The surface covered by the starting binder lay mainly along a helix near the C-terminus of the target, E3 ubiquitin-protein ligase SIAH1-like isoform X1 from Diorhabda. It offered a hydrophobic strip bordered by charged side chains.

Target sequence: MVSRSNMENSLEKMLLEELSCPACYNYMSPPINQCQEGHSICHECFNQVKICPTCRGKKSESCRNYSLEAIYRVLNIPCRNQFLGCDFISTGAYINNHQKYCWFRKNKCPFYNYDNCHWEDSMNNLKDHLTREHSNNFYQKERQKFVSQNFKKIKGYHYIFAIMFAHGVYFRLTWEVQEPGGLTRWAVQYMGDPAEAELYSYKLEINKFIESKHSLVPLTYISTCEVKPEKGKFENHRCFYIHKYQLDEYCSSKGDLHYKITIYSSESTDGLSDPIKEFEQKLKQRKNNALAVIKEED

Starting minibinder, 81 residues: MSDEEIIERILELAKNMKSRSDLEEAAQILAEIKRDPEFKERFLRELDEQGEEVIRAFYRYRREGNRYGRRLLALLLRQLD

Backbone model:
């Protein structure tokens, strides 16, 4: 005789089996498509197969399994990366977002769309890949100096795309300039869960090259990191825009632009409040207030 | 689980945050504590008692680049508001 706990676990297991795509075996997330006979198929596999893998019947172009979608939203679903080490389990609303940013997920190379690199593997292997195949555009420092060679002579559209590993996570540095027009912009983009991007900030520094006898005011921009967009080079909210002409005076005598990027966590930003010190101060305030109350009652 | 066991658990998570699962459990516990003012005050008294250990853990998380610890710090700051 099965206990109530064993029966509930058996039912959840049976429901998870029904949520499993017959083609790829991943748990199906909405939209869940159907064949003409009513067999469910995940959206990705539905678009790839010519016939139903369960019954060999015709696909239904507009039929969705709304009942199974409703079950997906309330059932506890393990992360698809559980066999790679992920122990996260949650309902469909939360599991889908987690899986987009799961540390154990397979990922395309950050340079996939920009450098014809077709690497796709676990995040655990990304550092080694970047070191081997993208060493000129990969930096493992919180603070990095850059040089835009021949900046003064730039014509047409130019861009830089680099990856920085700092604070245990990955960031994308993107920069572009358009001539004619002269607009240039930089951004540092957090490559993980968008909800975490505001925990990181960056500073862009452009200082006059030392050989000049007349100093310009150093140019500094500080912002929280952008969320890395799924497409394109910029999110357009927390990037630094400046006209190229204004930067020509910052260039070296050879026409090179030198700049520095520093990436901060919420605990280490220059000139910003330190959240660990803020936490310390709040605990001290609580102790002082408690002591004051005790003395008044005496 | 008793209130005392829950408080002990959240403080252990704060001192030894290792994974996203730890963070999610901590967030659920903190939400539960927030709903009951008497429970919250008992938690905060114990947090005051263990404050130095928790602060040392946050400096360790910063040194190691542990992003789950940084997120937990943000949640704890909101409890002290």
């Amino acid at each position: 005789m099965v206990s109530r706990s064993n029966m509930e676990n058996s039912l959840e297991k049976m429901l998870l089996e029904e949520l499993s795509c017959p083609a790829c075996y991943n748990y199906m997330s909405p939209p869940i498509n159907q064949c003409q006979e009513g067999h469910s198929i995940c959206h990705e596999c539905f678009n790839q197969v010519k016939i139903c893998p369960t019954c060999r019947g015709k696909k239904s172009e507009s039929c969705r399994n709304y009942s199974l979608e409703a079950i997906y939203r309330v059932l506890n679903i393990p992360c698809r990366n559980q066999f790679l080490g992920c122990d996260f389990i949650s309902t469909g609303a939360y599991i889908n977002n987690h899986q987009k940013y799961c540390w154990f997920r397979k990922n395309k190379c950050p340079f996939y769309n920009y450098d014809n690199c077709h690497w796709e593997d676990s995040m655990n292997n990304l550092k080694d890949h970047l070191t081997r195949e993208h060493s000129n555009n990969f930096y493992q420092k919180e603070r990095q100096k850059f040089v835009s060679q021949n900046f003064k002579k730039i014509k047409g559209y130019h861009y830089i795309f680099a990856i920085m590993f700092a604070h245990g996570v990955y960031f994308r540095l993107t920069w572009e300039v358009q001539e004619p027009g002269g607009l240039t912009r930089w951004a540092v983009q957090y490559m993980g869960d968008p909800a975490e991007a505001e925990l990181y900030s960056y500073k862009l520094e452009i200082n006059k090259f030392i050989e000049s006898k007349h100093s310009l005011v150093p140019l500094t921009y500080i912002s929280t990191c952008e969320v890395k967009p799924e497409k394109g080079k910029f999110e357009n909210h927390r990037c630094f825009y400046i006209h190229k002409y204004q930067l020509d005076e910052y260039c070296s005598s050879k026409g090179d632009l030198h700049y520095k990027i520093t990436i901060y966590s919420s605990e280490s930003t220059d000139g910003l409040s330190d959240p660990i010190k803020e936490f310390e101060q709040k605990l001290k305030q609580r102790k002082n207030n408690a002591l004051a109350v005790i003395k008044e009652e005496d | 689980m008793s209130d005392e066991e829950i408080i002990e658990r959240i403080l252990e998570l704060a001192k030894n945050m290792k994974s996203r699962s730890d963070l999610e459990e901590a967030a659920q516990i903190l939400a539960e504590i927030k709903r009951d003012p008497e429970f919250k005050e008992r938690f905060l008294r114990e947090l005051d008692e263990q404050g130095e250990e928790v602060i040392r853990a946050f400096y360790r998380y910063r040194r190691e680049g542990n992003r789950y610890g940084r997120r937990l710090l943000a949640l704890l700051l909101r409890q002290l508001d």

All structures and effects on binding were computed predictions, not measurements.

Binder helices 3 and 4 enclosed target Pro275, Ile276, Phe279 and Leu283, with salt bridges around the rim. This design was the first running best.

## Candidate 1

E24Q/R45E changed binder Glu24 in helix 2, which grazed target Phe88, and binder Arg45 in helix 3, which grazed target Arg286. Our calculations indicated that the pair favored complex formation, and it was carried forward.

The pose shifted. Binder Gln24 hydrogen-bonded to and packed against target His98, while its neighbors reached target Phe88 and Trp103. Binder Glu45 stayed peripheral. Engaging helix 2 plausibly helped, though neither substitution was tested alone.

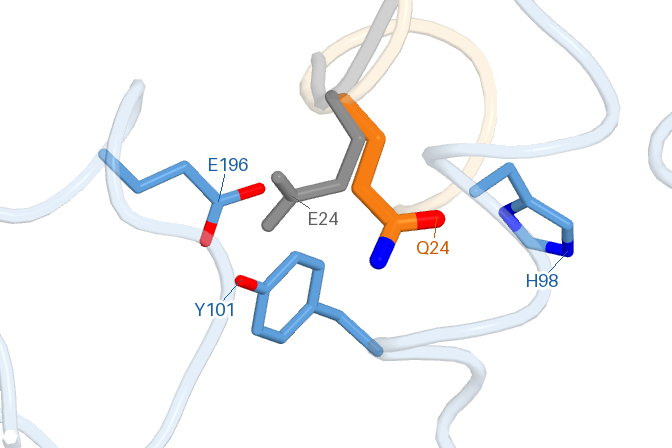
E24Q near target His98, Tyr101 and Glu196 (blue), with the old side chain (gray) overlaid on the pose of the new one (orange). The close-ups each come from a single predicted structure, whose polar contacts are dashed; the text goes by what most predictions agree on, which may be fewer bonds.

## Candidate 2

Y59F removed the hydroxyl from binder Tyr59 in helix 3, which lay against target Ile276 and hydrogen-bonded to target Glu280. Next to the running best, the variant was predicted to bind far worse and was dropped. No reliable pose emerged, but phenylalanine cannot make that hydrogen bond, which suggested that the polar tip mattered.

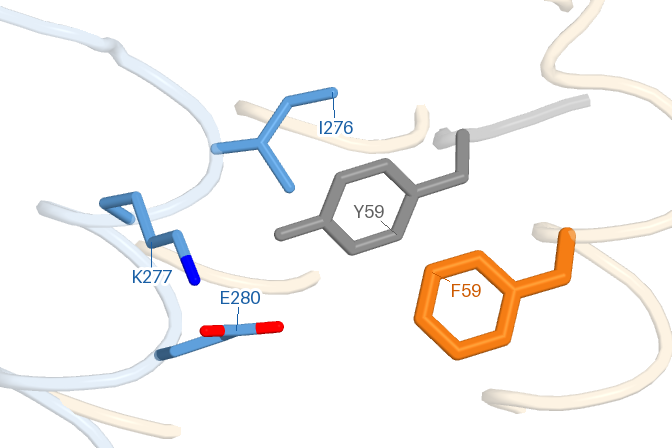
Y59F overlaid on the earlier pose, beside target Ile276, Lys277 and Glu280.

## Candidate 3

Y59I replaced the same tyrosine with a branched aliphatic residue. Relative to the running best, it made the modelled interaction far weaker and was discarded. The binder could not be placed with confidence. Again, a purely hydrophobic side chain seemed insufficient beside target Glu280.

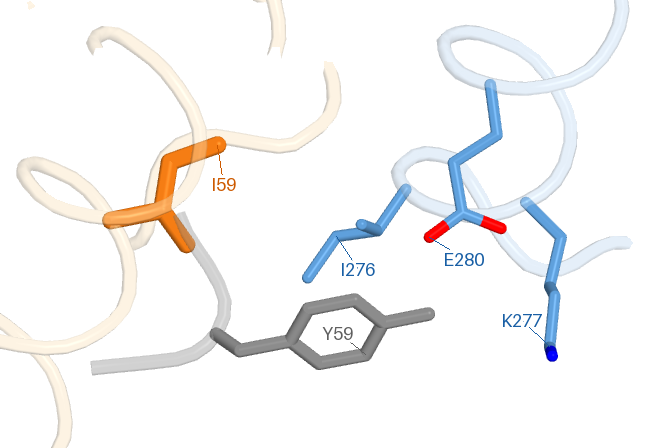
Y59I overlaid on the earlier pose, beside target Ile276, Lys277 and Glu280.

## Candidate 4

R70K/A74L altered binder helix 4, where Arg70 skimmed target Glu267 and Ala74 rested on target Ser266. The result was a predicted affinity loss, and the running best stood.

Binder Lys70 packed against target Glu267 and hydrogen-bonded to its backbone, while the leucine still met target Ser266. These contacts did not explain the loss.

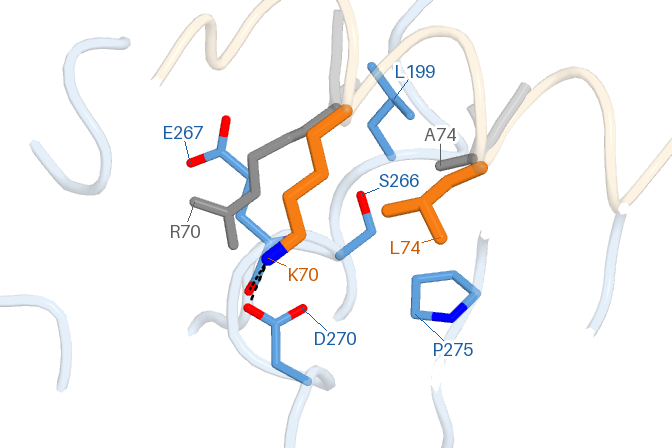
R70K/A74L with target Leu199, Ser266, Glu267 and Pro275.

## Candidate 5

E45Q/R67F/L80Q changed two peripheral binder residues, Glu45 near target Arg286 and Arg67 near target His167, plus helix 4's Leu80, which contacted target Phe279, Lys282 and Leu283. The variant's predicted affinity sank below the running best, and it was set aside. Its pose was uncertain. Putting a polar amide on the hydrophobic strip was one possible cause.

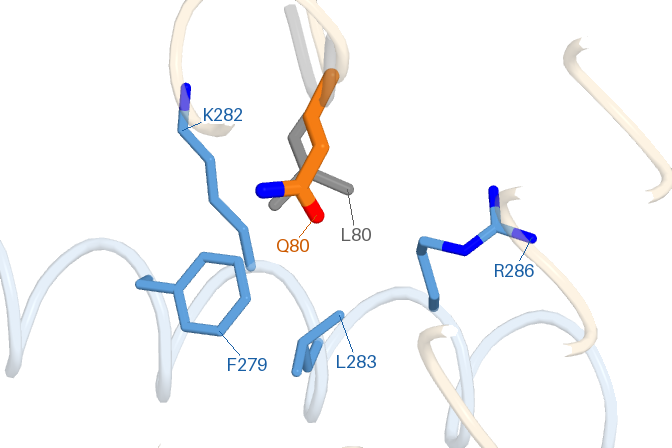
L80Q overlaid on the earlier pose, with target Phe279, Lys282 and Leu283.

## Candidate 6

E25Y put an aromatic ring in place of binder Glu25, which leaned on target Phe88 from helix 2. Our calculations indicated that it strongly disfavored complex formation, so the glutamate stayed. Without a dependable pose, added bulk and lost charge remained equally plausible causes.

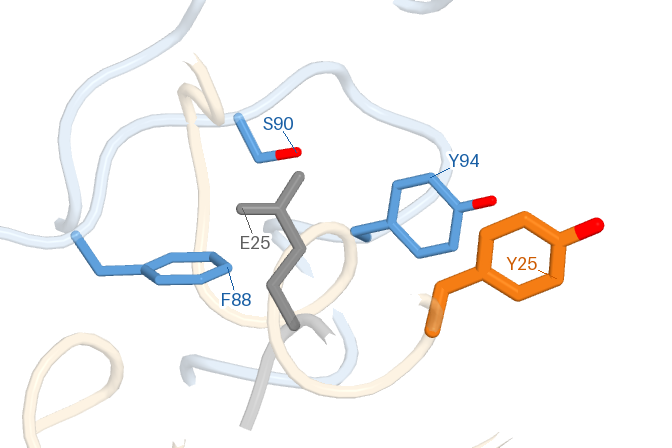
E25Y overlaid on the earlier pose, with target Phe88, Ser90 and Tyr94.

## Candidate 7

R78K shortened binder Arg78 in helix 4, which packed against target Glu198 and hydrogen-bonded to its backbone. Next to the running best, the variant was predicted to bind better, and it was adopted.

Lysine kept the packing and the positive charge beside that acidic residue but lost the hydrogen bond. The contacts gave no clear reason for the gain.

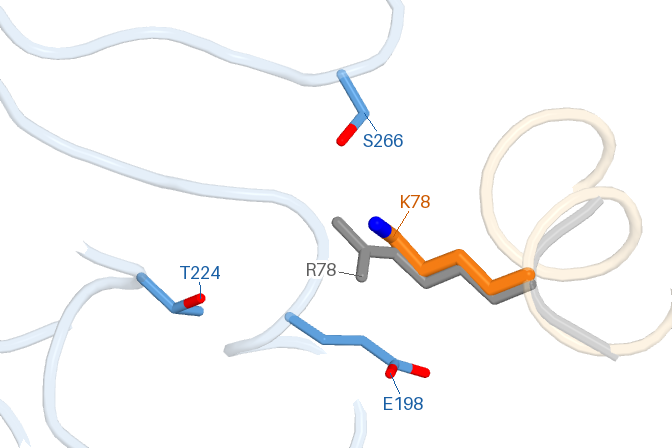
R78K with target Glu198, Thr224 and Ser266.

## Candidate 8

A31K/A74L/D81G changed the binder's Ala31, Ala74 and terminal Asp81, which respectively brushed target Ala195, sat on Ser266 and brushed Lys282. Relative to the running best, the computed interaction became far weaker, and the set was rejected.

Binder Lys31 remained marginal, Leu74 touched target Ser266 and Glu267, and the binder's Gly81 backbone hydrogen-bonded to target Lys282. Helix 2 even gained contacts, leaving the loss unexplained. A74L had now appeared in two losing sets, though never alone.

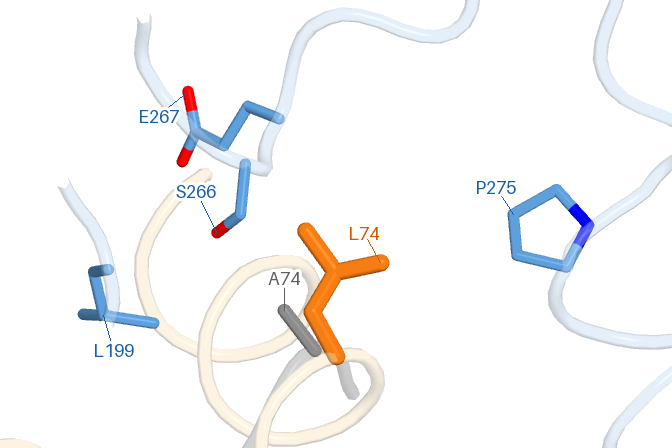
A74L with target Leu199, Ser266, Glu267 and Pro275.

## Candidate 9

L44V/L75I replaced two binder leucines: Leu44 in helix 3, against target Arg286, and Leu75 in helix 4, against target Glu198 and Leu199. A large predicted affinity loss followed, and both leucines stayed. No trustworthy pose was found. Both replacements branch near the backbone, which may have suited the helices and their packing less well.

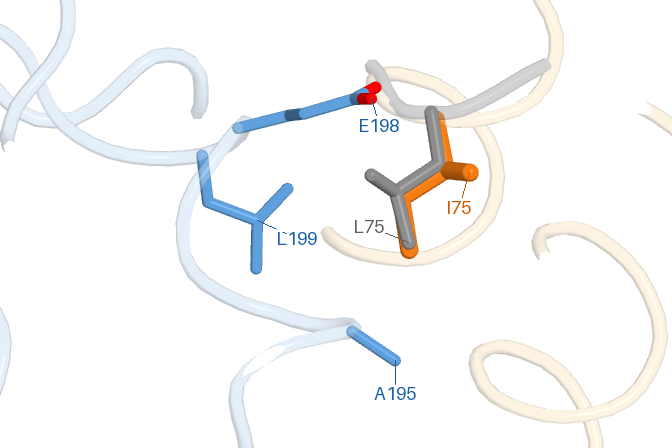
L75I with target Ala195, Glu198 and Leu199.

## Candidate 10

F58V/Y59W/R71E changed binder Phe58, on target Ile276 and Phe279, along with binder Tyr59 and Arg71. That helix 4 arginine touched target Leu199, bonded to the target's His167 backbone and formed a salt bridge with target Glu267. Predicted affinity fell far below the running best, which was retained.

Binder Val58 lost target Phe279, while the tryptophan preserved the tyrosine's contacts. Binder Glu71 brought a negative charge close to target Glu267, making repulsion a likely contributor.

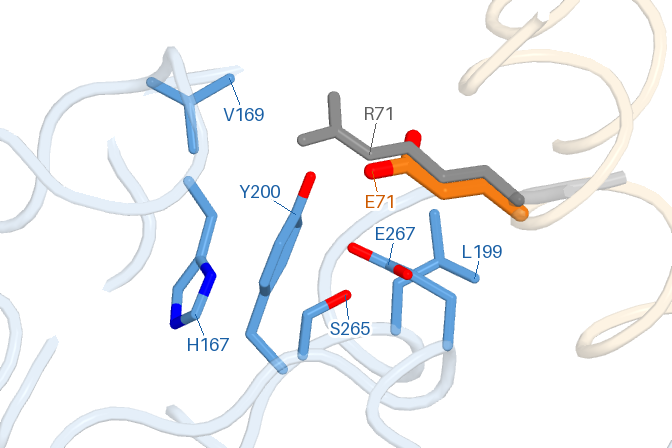
R71E with target His167, Leu199, Tyr200 and Glu267.

## Candidate 11

L75N placed a small amide where binder Leu75 covered target Glu198 and Leu199. Our calculations indicated that it strongly disfavored complex formation, and it was not kept.

The asparagine made no lasting contact, and helix 2 lost packing against target Tyr94, Asn97 and Ala195. The leucine apparently helped seat that helix as well as its own.

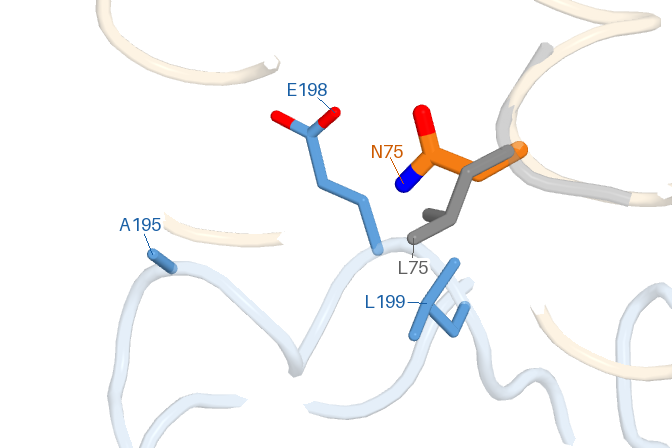
L75N with target Ala195, Glu198 and Leu199.

## Candidate 12

D48A trimmed binder Asp48 in helix 3, which packed against target Arg286 and formed a salt bridge with it. Next to the running best, the variant was predicted to bind better and took its place.

The alanine met target Lys287, while binder Arg70 and Arg71 gained hydrogen bonds to the target's Glu267 backbone and Ser265, respectively. Alanine's helix preference and a small reseating may have outweighed the lost bridge.

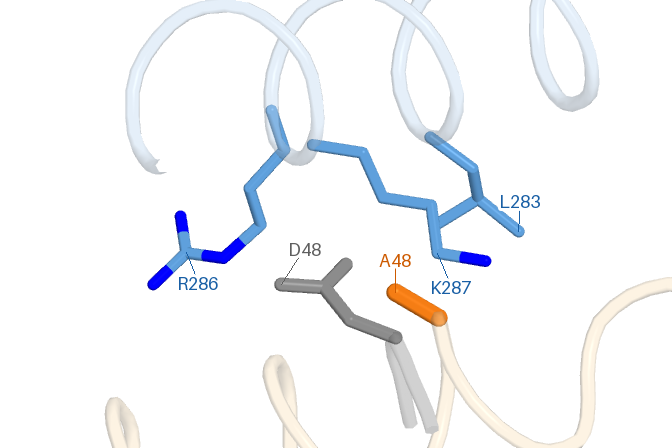
D48A with target Leu283, Arg286 and Lys287.

## Candidate 13

E32S/L47Q changed binder Glu32 in helix 2, hydrogen-bonded to target Tyr94, and binder Leu47 in helix 3, against target Phe279 and Leu283. Relative to the running best, the pair made the modelled interaction far weaker and was dropped.

The serine had no stable partner, and the glutamine kept the leucine's neighbors. Binder Arg67 and Arg71 also lost contacts. Either the missing bond or an amide against hydrophobic residues could have been responsible.

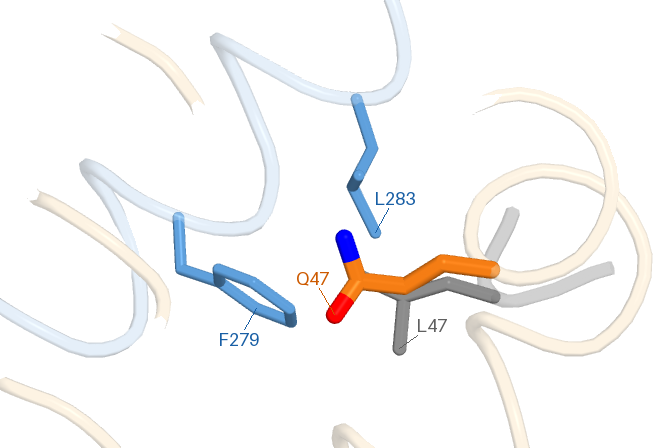
L47Q with target Phe279 and Leu283.

## Candidate 14

Q28F/F58M/Y59R changed binder Gln28 in helix 2, which touched target Asn97 and hydrogen-bonded to target Asp193. It also replaced binder Phe58, on target Ile276 and Phe279, and binder Tyr59, by then contacting only target Ile276. Predicted affinity rose above the running best, and all three were carried forward.

Binder Phe28 packed against target Tyr94 and Asn97. Binder Met58 and Arg59 both touched target Ile276, and the arginine formed a salt bridge with target Glu280. Helix 2 gained hydrogen bonds elsewhere too. Aromatic packing and charge pairing may both have helped, but their shares were unknown.

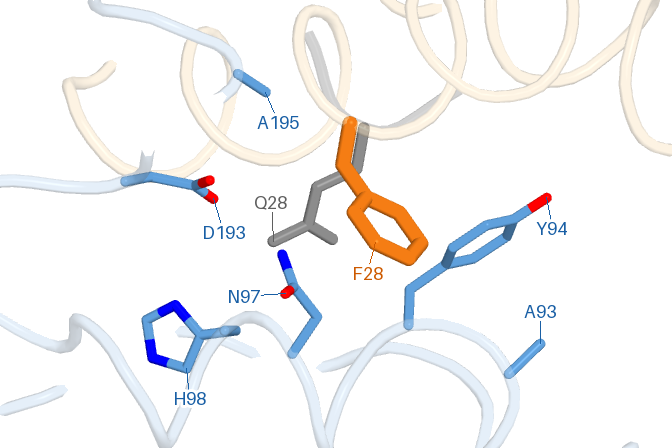
Q28F with target Tyr94, Asn97 and Asp193.

## Candidate 15

L73D introduced a carboxylate at binder Leu73 in helix 4, which nestled against target Pro275, Ile276 and Phe279. It brought a predicted affinity loss and was discarded. The aspartate held no consistent contact, and other contacts rearranged. A short, charged side chain was probably a poor match for this nonpolar patch.

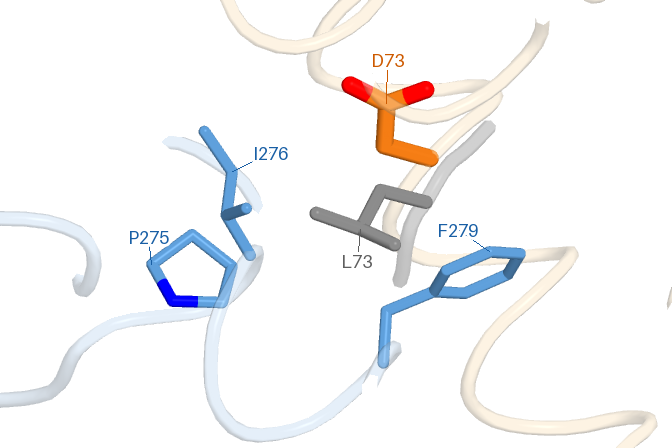
L73D with target Pro275, Ile276 and Phe279.

## Candidate 16

R20W/Q24H/A31L altered binder helix 2. Its Arg20 engaged target Trp103 and the Gly168 backbone, its Gln24 hydrogen-bonded to target Asn97, His98 and Asp193, and its Ala31 grazed target Ala195. Our calculations indicated that the set strongly disfavored complex formation, so it was rejected.

The tryptophan met target Phe104, the histidine only skimmed target Phe88, and the leucine found no regular partner. Losing the glutamine's hydrogen-bond network was a plausible cause, though not an isolated one.

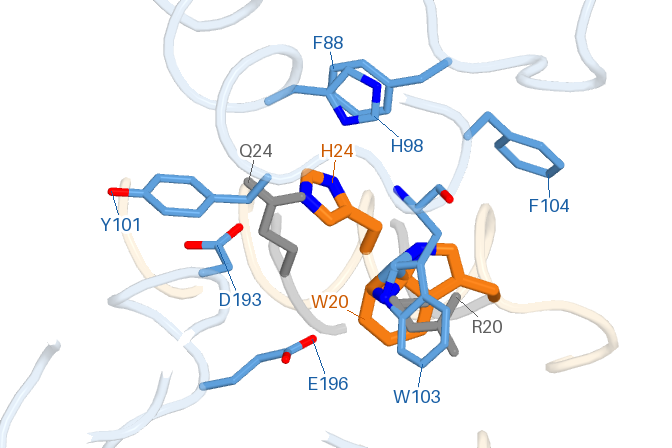
R20W/Q24H with target Phe88, His98, Trp103, Phe104 and Asp193.

## Candidate 17

A31L/R62W/L75N revisited binder Ala31, near target Ala195, and binder Leu75, on target Glu198 and Leu199. It also replaced helix 3's Arg62, which paired with target Asp274 and touched target Ile276. Next to the running best, the variant was predicted to bind far worse and was dropped. Its placement was unresolved, although L75N had been costly alone and may have sufficed here.

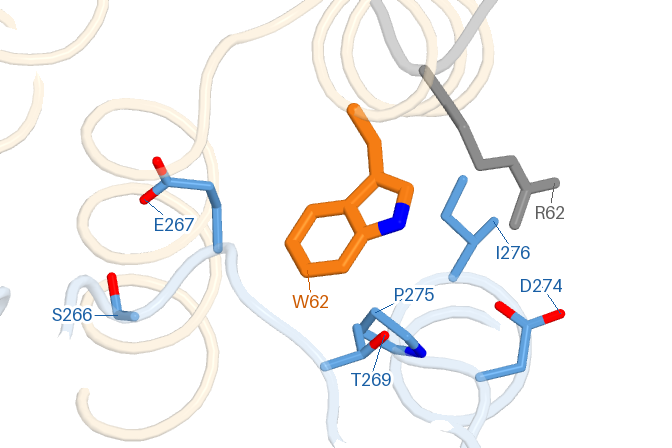
R62W overlaid on the earlier pose, with target Glu267, Asp274 and Ile276.

## What the predictions favored

The best design was candidate 14, carrying E24Q/Q28F/R45E/D48A/F58M/Y59R/R78K. It was predicted to bind far better than the start, with a confidently modelled interface.

Final sequence: MSDEEIIERILELAKNMKSRSDLQEAAFILAEIKRDPEFKERFLEELAEQGEEVIRAMRRYRREGNRYGRRLLALLLKQLD

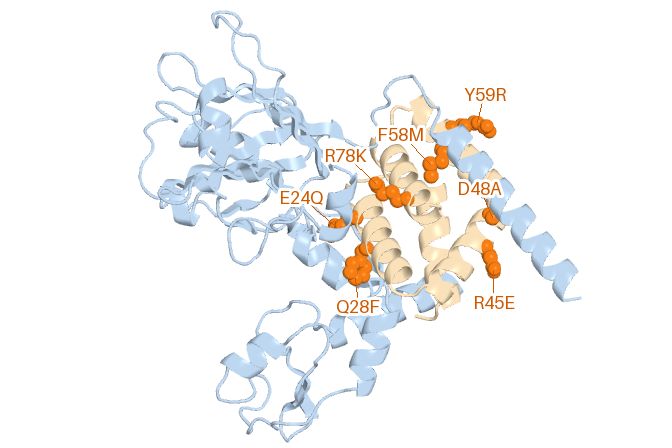
The final complex, with the target pale blue, the binder pale orange and side chains that differ from the start as orange spheres.

The predictions favored hydrophobic cover around target Phe279, supplied by binder Leu47, Leu73, Leu80 and their neighbors, and leucine at binder position 75 against target Glu198 and Leu199. Around this core, binder arginines 59, 62 and 71 paired with target Glu280, Asp274 and Glu267, respectively. Binder Ala48 and Lys78 each helped alone. On helix 2, the favored arrangement had Gln24 hydrogen-bonding around target His98, Glu25 beside target Phe88 and Ser90, and Phe28 against target Tyr94.

The clearest things to avoid in the binder were purely hydrophobic residues at 59, tyrosine at 25, aspartate at 73 and asparagine at 75. Evidence against glutamine at 47 or 80, an acid at 71 and leucine at 74 came only from combined substitutions.